# A minibinder on the sheet of a nuclear transport factor 2 family protein

The surface covered by the binder was a stretch of β-sheet, rich in aromatic and aliphatic side chains and bordered by polar loops. It belonged to a nuclear transport factor 2 family protein from Chitinophagaceae. Every structure and binding outcome here came from computation, and none was measured.

Target sequence: MKKIFLGLTLAAFLFACNNEKKEDKASTDATTGTATTDKKTTDELLDMSNGDGVKNAMMAFSKGDIDGMTASYDDNIKYRWSNGDSLTGKQAVKDYYNGRWKLIDSLSFSDHVVLPVRVNNVQTPYQAPGKWVLHWAFVHVKYKNGKKIDFWVHNDYHYNDADKVDLAIQYIDRHPLIEATKDLMK

Starting binder: HKESKESSKAFKAFAKASANMPPKEALQIILRFMLGPDPFPPSEMKPIAEAVKEYIEKLQKEKS

Predicted starting complex, target first:
């Protein structure tokens, strides 16, 4: 049901959204006329330093420092996976990753791609306005049973007005990871 | 759209948009796909990351 109106109709509405943005108050009062700056309705690329926190969090995780990995998380964070599973609250996230860390012999991340942005033009129900950091990395994990898995992960982090992560979405197929470690969970 | 099931087509559209649009318009397309309802398979995460990296590198070359 949601596939019908999410997949096909979105392409057509891009033209309407652009027209509505021209009404934005980025009008004559601020800067000397209708320079047609649409800053309030145009998404912004932020300075790349806004992605440093995500890379630092991944470094902390690679050392088993789950407190460091989650240091910027809001206490009431919504943490979701692409399959629809979720955790609510920073402590639930810490408990989950502390549990996964017990299975891990070594962990590292490479090939980071970080895209810090401000969403001003909400195009889908899944976009909260404000600061996001989109993140990709290549993961290298070795588990205590000797199994190694390498894979690409994608993460989206939304920040609240206090500059804490209040929504995180991880795109990953966890089945291979669960399967590789099920003998360690006994 | 029938093409939405093919991540390769979405990736090619994304890469084409990046190359053929002003940076602000390309960013809008990036965000629609990355922060959108459509799932993308694990196999597309690498080429998507590479395309976004190229987008960022082009912008950084044009700025100090």
């Amino acid at each position: 049901m949601k596939k019908i109106f999410l997949g096909l109709t979105l392409a057509a509405f891009l033209f309407a959204c652009n027209n509505e943005k021209k009404e934005d108050k980025a009008s004559t009062d601020a800067t000397t006329g209708t320079a047609t700056t649409d800053k309030k309705t145009t998404d912004e690329l932020l300075d790349m330093s806004n992605g440093d926190g995500v890379k630092n969090a991944m470094m902390a995780f690679s050392k088993g420092d789950i407190d460091g990995m989650t240091a910027s998380y809001d206490d009431n964070i919504k943490y979701r996976w692409s399959n629809g599973d979720s955790l609510t609250g920073k402590q639930a996230v810490k408990d989950y990753y502390n549990g996964r860390w017990k299975l891990i012999d070594s962990l590292s991340f490479s090939d980071h791609v970080v895209l810090p942005v401000r969403v001003n033009n909400v195009q889908t129900p899944y976009q909260a306005p404000g600061k996001w950091v989109l993140h990709w990395a290549f993961v290298h994990v070795k588990y205590k049973n000797g199994k190694k898995i390498d894979f690409w992960v994608h993460n989206d982090y939304h920040y609240n007005d206090a500059d804490k992560v209040d929504l995180a979405i991880q795109y990953i197929d966890r089945h291979p990871l669960i399967e590789a470690t099920k003998d360690l969970m006994k | 759209h029938k093409e939405s099931k093919e991540s390769s087509k979405a990736f090619k559209a994304f890469a084409k948009a990046s190359a053929n649009m002003p940076p602000k318009e390309a960013l809008q397309i990036i965000l629609r796909f990355m922060l959108g309802p459509d799932p993308f398979p694990p196999s597309e995460m690498k080429p998507i990351a590479e395309a976004v990296k190229e987008y960022i590198e082009k912008l950084q070359k044009e700025k100090s």

The 64-residue binder met the target through its second and third helices and the loop between them. Each round mutated the current lead, initially the starting binder, and was compared with it. All mutations were in the binder, and residues described as its contacts belong to the target.

## Round 1: L27->R/L31->F

Both leucines sat in helix 2. L27 rested against the target's D43, E44 and L45, while L31 touched D43, V117 and L134 and made a backbone hydrogen bond to Q127.

The pair was predicted to be severely damaging. The binder shifted, R27 kept only D43, and F31 merely grazed Q127. Larger side chains may have prevented the helix from settling against the nonpolar strand residues.

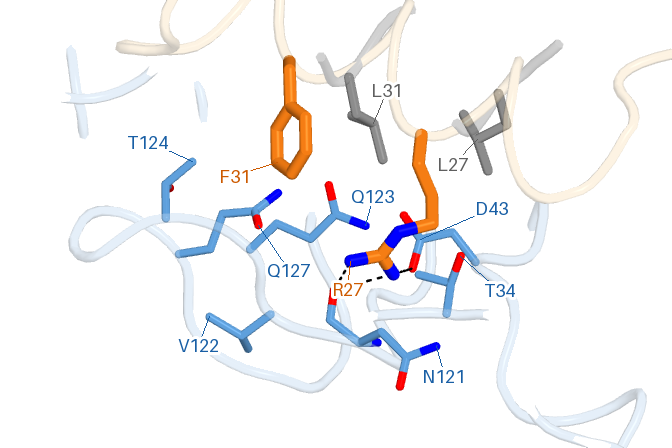
L31->F and L27->R near target D43, Q123 and Q127, with the old binder overlaid on the new pose, old side chains gray, new ones orange and target residues blue. These views use one predicted model apiece and draw its polar contacts as dashes; the description keeps to bonds found in a majority of the models.

## Round 2: L27->F/G36->Q

L27, beside the target's D43–L45 loop, was replaced along with loop residue G36, which had brushed T124 and Y126.

Heavy damage was predicted. F27 reached D43, E44, L115 and V117, and Q36 made a backbone hydrogen bond to Y171, but binder L31 and L35 both left target L134. The ring's bulk or the loss of a flexible glycine could have displaced them.

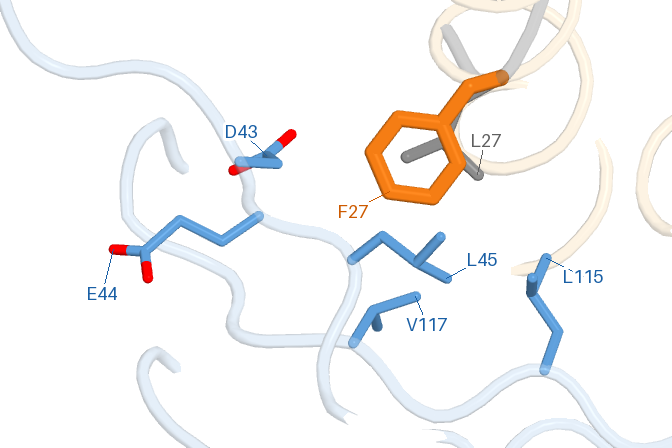
L27->F among target D43, E44, L45, L115 and V117.

## Round 3: H1->Y/K24->E/L31->R/K46->L

H1 had no stable contact, and K24 in helix 2 skimmed T42. L31 lay on D43, V117 and L134, and K46 in helix 3 on W152.

Together these were predicted to be highly damaging. Y1 stayed free, E24 grazed D43, and L46 spread over V113, W136 and W152. R31 formed a salt bridge with D43 and hydrogen bonds to Q127 and the N121 backbone, but left V117 and L134. These polar gains may have been poor compensation for unseating helix 2.

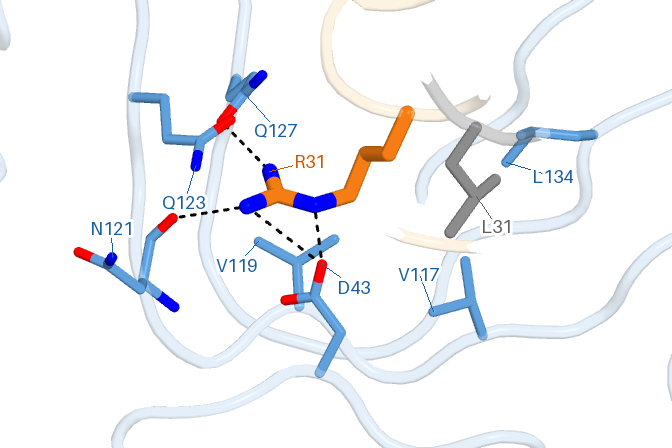
L31->R with target D43, V117, N121, Q127 and L134.

## Round 4: K24->S/I48->L

K24 made only glancing contact with T42, and I48 in helix 3 leaned on W136.

The mutations were predicted to be tolerated, with no gain, so the current lead stayed. Both contacts persisted, although binder L35 lost target L134. Leucine probably offered the tryptophan much the same nonpolar surface as isoleucine.

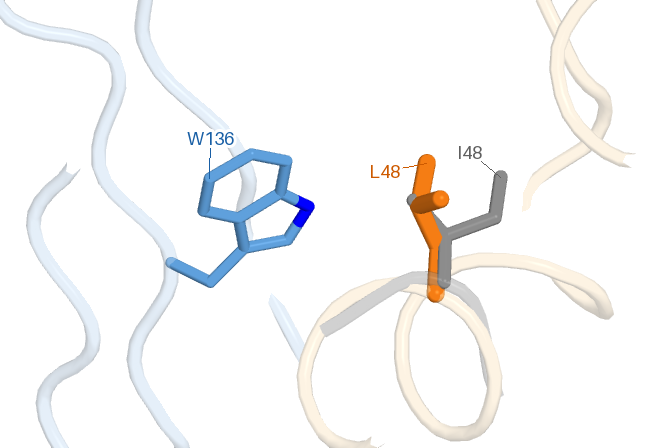
I48->L beside target W136.

## Round 5: Q28->H/K53->D

Q28 in helix 2 made a backbone hydrogen bond to Q123, and K53 in helix 3 lay against V113.

This combination was predicted to be severely damaging, and no reliable binding arrangement emerged. Aspartate has little hydrocarbon to offer a valine and is unfavorable within helices, but the histidine could equally have been responsible.

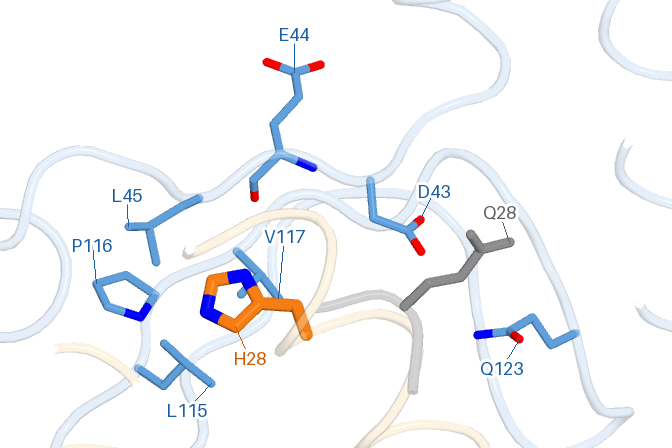
Q28->H near target D43 and Q123, with the variant overlaid on the earlier design's pose.

## Round 6: F40->D/K53->M

F40, in the connecting loop, rested on Y171, while K53 touched V113.

The prediction was for severe damage, with the binder's placement left uncertain. Exchanging an aromatic contact for a carboxylate was a plausible cause, since methionine should suit a valine neighbor, though neither mutation was tested alone.

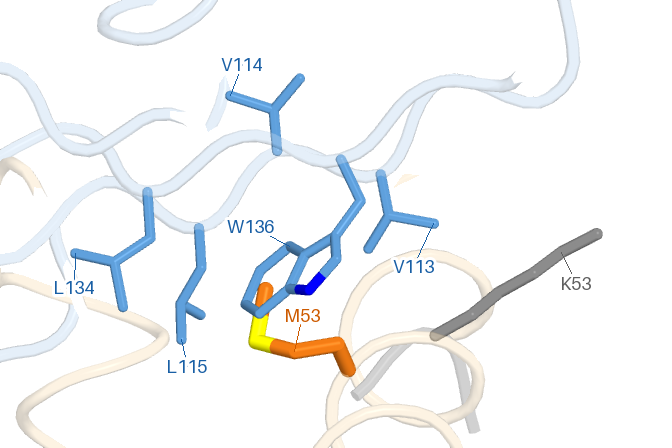
K53->M near target V113 and L115, with the variant overlaid on the earlier design's pose.

## Round 7: P37->R/K46->E

Loop residue P37 sat against Y126, and K46 against W152.

These were predicted to be damaging. R37 only brushed Y126 and Y171, while E46 kept W152. As the binder moved, its M34 lost target L134 and its Q28 gained hydrogen bonds. Proline may have held the loop in a useful shape, and glutamate may suit an aromatic face less well than lysine.

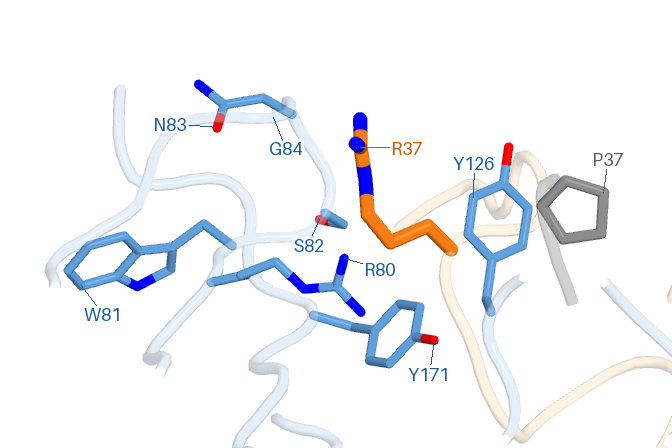
P37->R near target Y126 and Y171, with the old binder overlaid on the new pose.

## Round 8: M45->N/Y55->Q

In helix 3, M45 lay among W152, H154 and Y171, and Y55 lightly touched L115.

The pair was predicted to be advantageous and became the current lead. N45 kept W152 and hydrogen-bonded to the backbones of W152 and Y171, whereas Q55 had no stable contact. Helix 2 also moved, bringing binder Q28 onto target D43. A short amide satisfying exposed backbone groups was the likelier source of the gain, although it was not isolated.

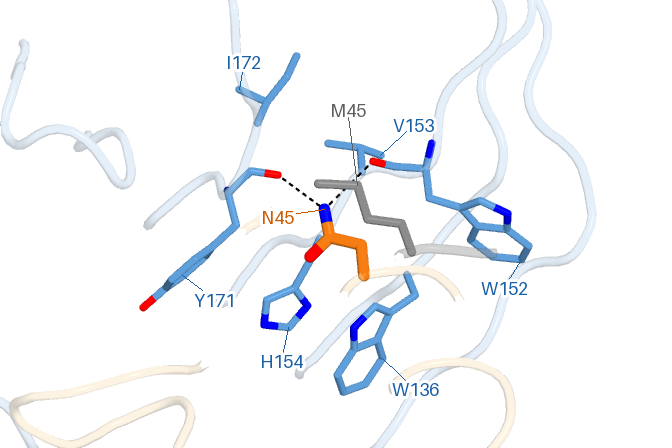
M45->N with target W152, H154 and Y171.

## Round 9: D38->Y/K46->M

In the new lead, loop residue D38 touched K2, and K46 still lay on W152.

A damaging effect was predicted. Y38 found no lasting partner, M46 retained W152, and binder M34 traded target Y171 for W136. Removing a negative charge near the target's lysine may have contributed.

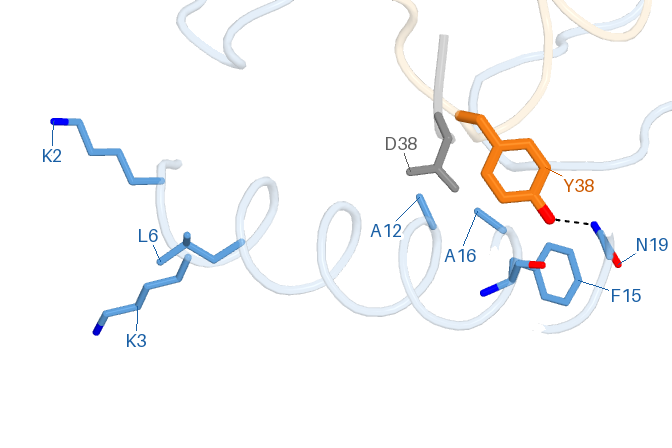
D38->Y with target K2, K3 and L6.

## Round 10: P39->M/F40->L/N45->M/I48->M

P39 rested on Y171, which F40 also grazed. N45 bonded to the W152 and Y171 backbones, and I48 touched W136.

The set was predicted to be damaging. M39 and L40 both lost hold of the target, while M48 kept W136. M45 touched W136, H154 and Y171 but could not replace the amide's hydrogen bonds. Either those bonds or the loop's contact with the tyrosine could have accounted for the decline.

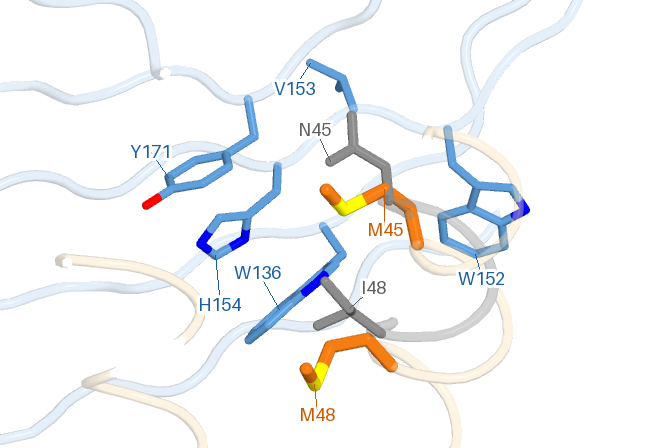
N45->M and I48->M with target W136, W152, H154 and Y171.

## Round 11: L35->V/D38->Y

L35, at the end of helix 2, nestled among Q127, W132, L134 and D156. D38 touched K2.

These mutations were also predicted to be damaging. V35 reached only Q127, adding a backbone hydrogen bond, and Y38 again had no partner. Valine seemed too short for this pocket, but D38->Y had now appeared in two damaging pairs and may have shared the blame.

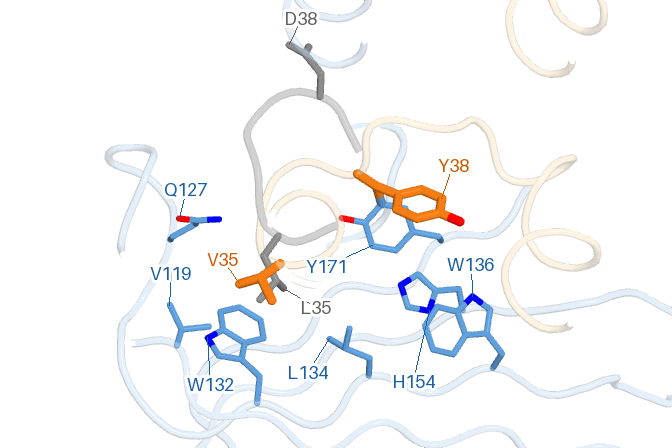
L35->V and D38->Y with target Q127, W132, L134 and Y171.

## Round 12: L31->V/P42->S/Q55->Y/L59->A

L31 touched D43, V117 and L134, and P42, at the start of helix 3, lay on Y171 and I172. Further along, Q55 had no stable partner and L59 skimmed the target's L45.

The combination was predicted to be advantageous, and all four were carried forward as the current lead. V31 kept D43 and V117. S42 retained I172 and hydrogen-bonded to the D173 backbone, the restored Y55 settled on L115, and A59 remained peripheral. Binder M34 gained target W136, and F40 gained H154. A smaller residue at 31 may have allowed closer seating, but the credit could not be divided.

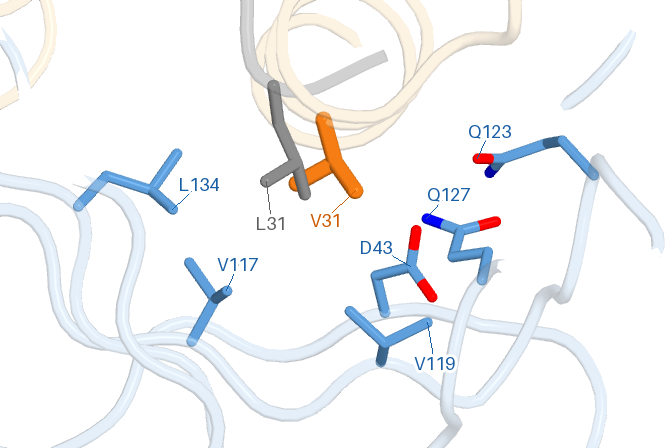
L31->V with target D43, V117 and L134.

## Round 13: L27->H/L35->S

L27 now lay against the target's E44, L45 and V117, while L35 occupied the pocket of Q127, W132, L134 and D156.

Severe damage was predicted, and the variant had no dependable position on the target. Making both leucines polar probably removed the hydrophobic anchors of helix 2.

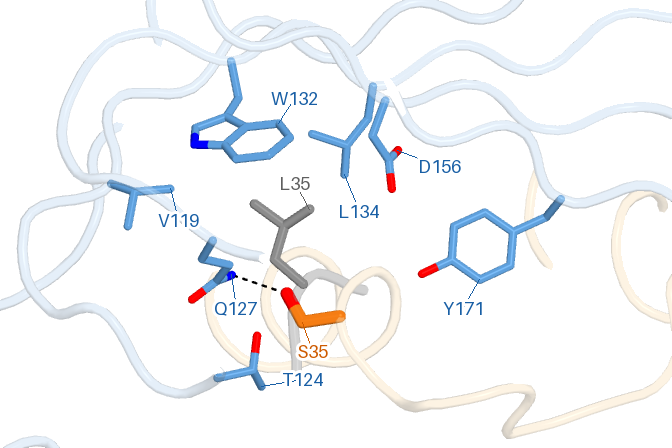
L35->S with target Q127, W132, L134 and D156.

## Round 14: E6->R/Q28->E

E6 in helix 1 had no steady partner. Q28 touched the target's T42 and D43 and hydrogen-bonded to the D43 backbone.

Both together were predicted to be tolerated, leaving the current lead in place. R6 stayed out of contact. E28 preserved glutamine's contacts and added a hydrogen bond to N121, perhaps offset by repulsion from the nearby D43 carboxylate.

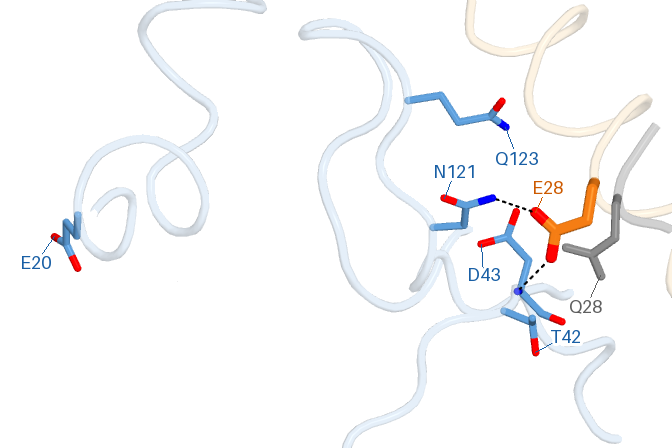
Q28->E with target T42, D43 and N121.

## Round 15: E25->D/Q28->S/N45->K/A49->G

In helix 2, E25 had no partner and Q28 held the target's T42 and D43. In helix 3, N45 bonded to the W152 and Y171 backbones, and A49 sat against W136 and W152.

The set was predicted to be very damaging, with no trustworthy complex to inspect. Lysine may have been too long for the asparagine's site, serine too short for the glutamine's, and glycine could have loosened the helix.

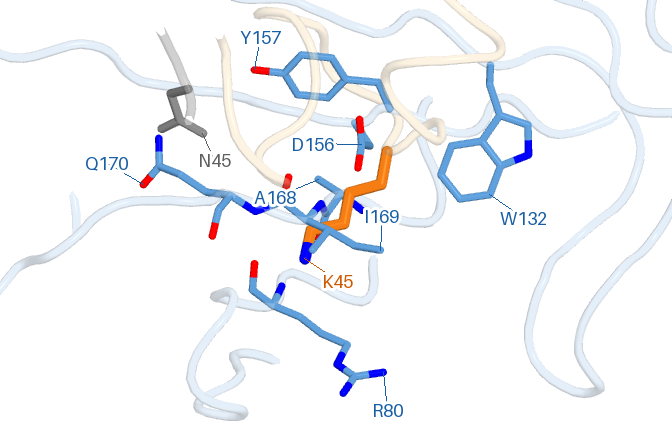
N45->K near target W132, D156 and Q170, with the variant overlaid on the earlier design's pose.

## Round 16: K24->H/K53->F

K24 had no lasting contact in the current lead, and K53 touched V113.

The prediction was that these would be tolerated without improvement, and they were not kept. H24 hydrogen-bonded to the target's T42, and F53 stayed on V113. The contacts did not explain why the added bond brought no benefit.

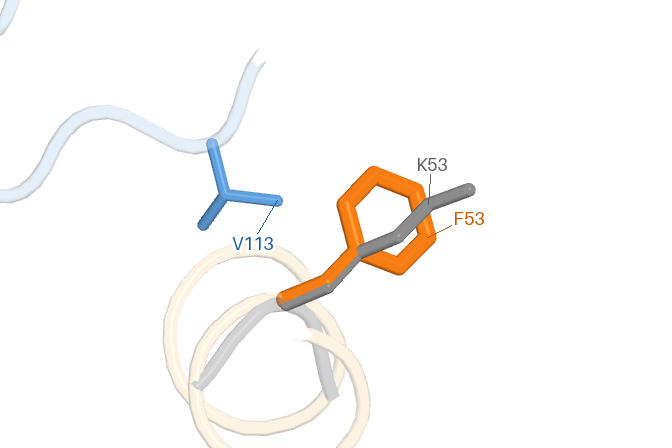
K53->F beside target V113.

## Round 17: N45->T/A49->M

N45 touched W152 and H154 in addition to making its backbone bonds, and A49 faced W136 and W152.

This pair was predicted to be tolerated, and the current lead was unchanged. T45 lost the hydrogen bonds but lay against W152, V153 and H154. M49 extended to V113, which binder V52 vacated. Extra nonpolar contact may have balanced the lost bonds, so asparagine was not indispensable.

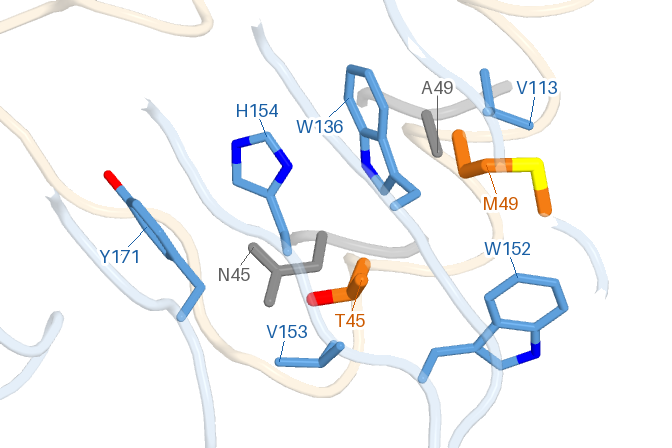
N45->T and A49->M with target V113, W136, W152 and H154.

## Round 18: M34->A/S42->N/A49->P/I56->L

M34 in helix 2 spanned L134, W136 and H154. In helix 3, S42 held I172 and D173, A49 faced both tryptophans, and I56 touched the target's M48 and L115.

These were predicted to be severely damaging. A34 kept W136 and made backbone bonds to H154 and Y171, but lost L134. N42 disengaged, P49 added V113, and L56 exchanged L115 for the target's L45. Binder F40 also left H154 and Y171. Shortening the methionine and placing proline within a helix were both plausible causes.

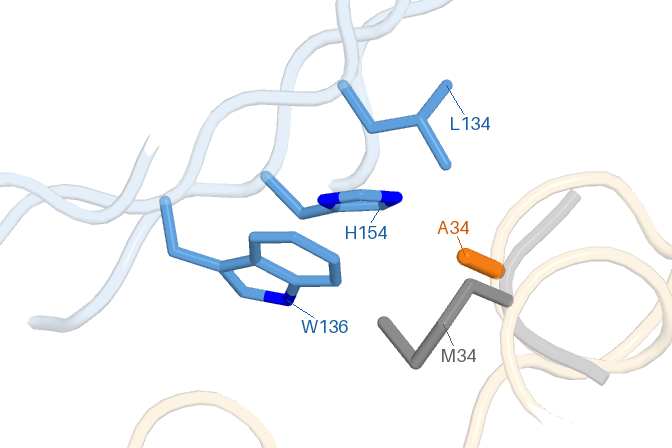
M34->A with target L134, W136 and H154, with the old binder overlaid on the new pose.

## The final design

The best design came from round 12. It differed from the start by L31->V/P42->S/M45->N/L59->A, had a confidently modelled interface and was predicted to bind better.

Final binder: HKESKESSKAFKAFAKASANMPPKEALQIIVRFMLGPDPFPSSENKPIAEAVKEYIEKAQKEKS

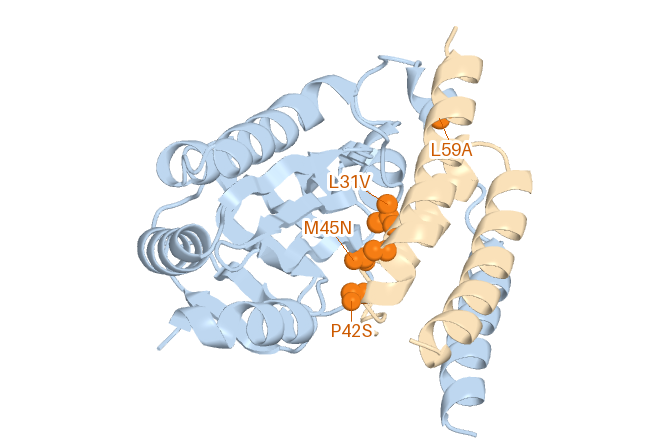
The whole final complex, with the target pale blue, the binder pale orange and side chains that differ from the start as orange spheres.

## What the predictions favor on this target

On helix 2, the predictions favored aliphatic side chains of the right size: leucine at 27 near target L45 and V117, valine or leucine at 31, methionine at 34 across target L134 and W136, and leucine at 35 beside target W132. Glutamine or glutamate suited position 28. In the loop, P39 and F40 covered target Y171.

On helix 3, the favored design had small polar residues at 42 and 45, bonding to the backbone of target D173, W152 and Y171. Binder I48, A49, V52, Y55 and I56 supplied nonpolar cover across target W136, W152, V113 and L115. Positions 24, 48 and 53 accepted some alternatives, as did threonine at 45 paired with methionine at 49.

The predictions argued against aromatic or charged residues at 27 and 31, shorter ones at 34 and 35, aspartate at 40, tyrosine at 38, replacement of K46, and glycine or proline at 49. All of these were tried alongside other mutations, so each warning remains an inference.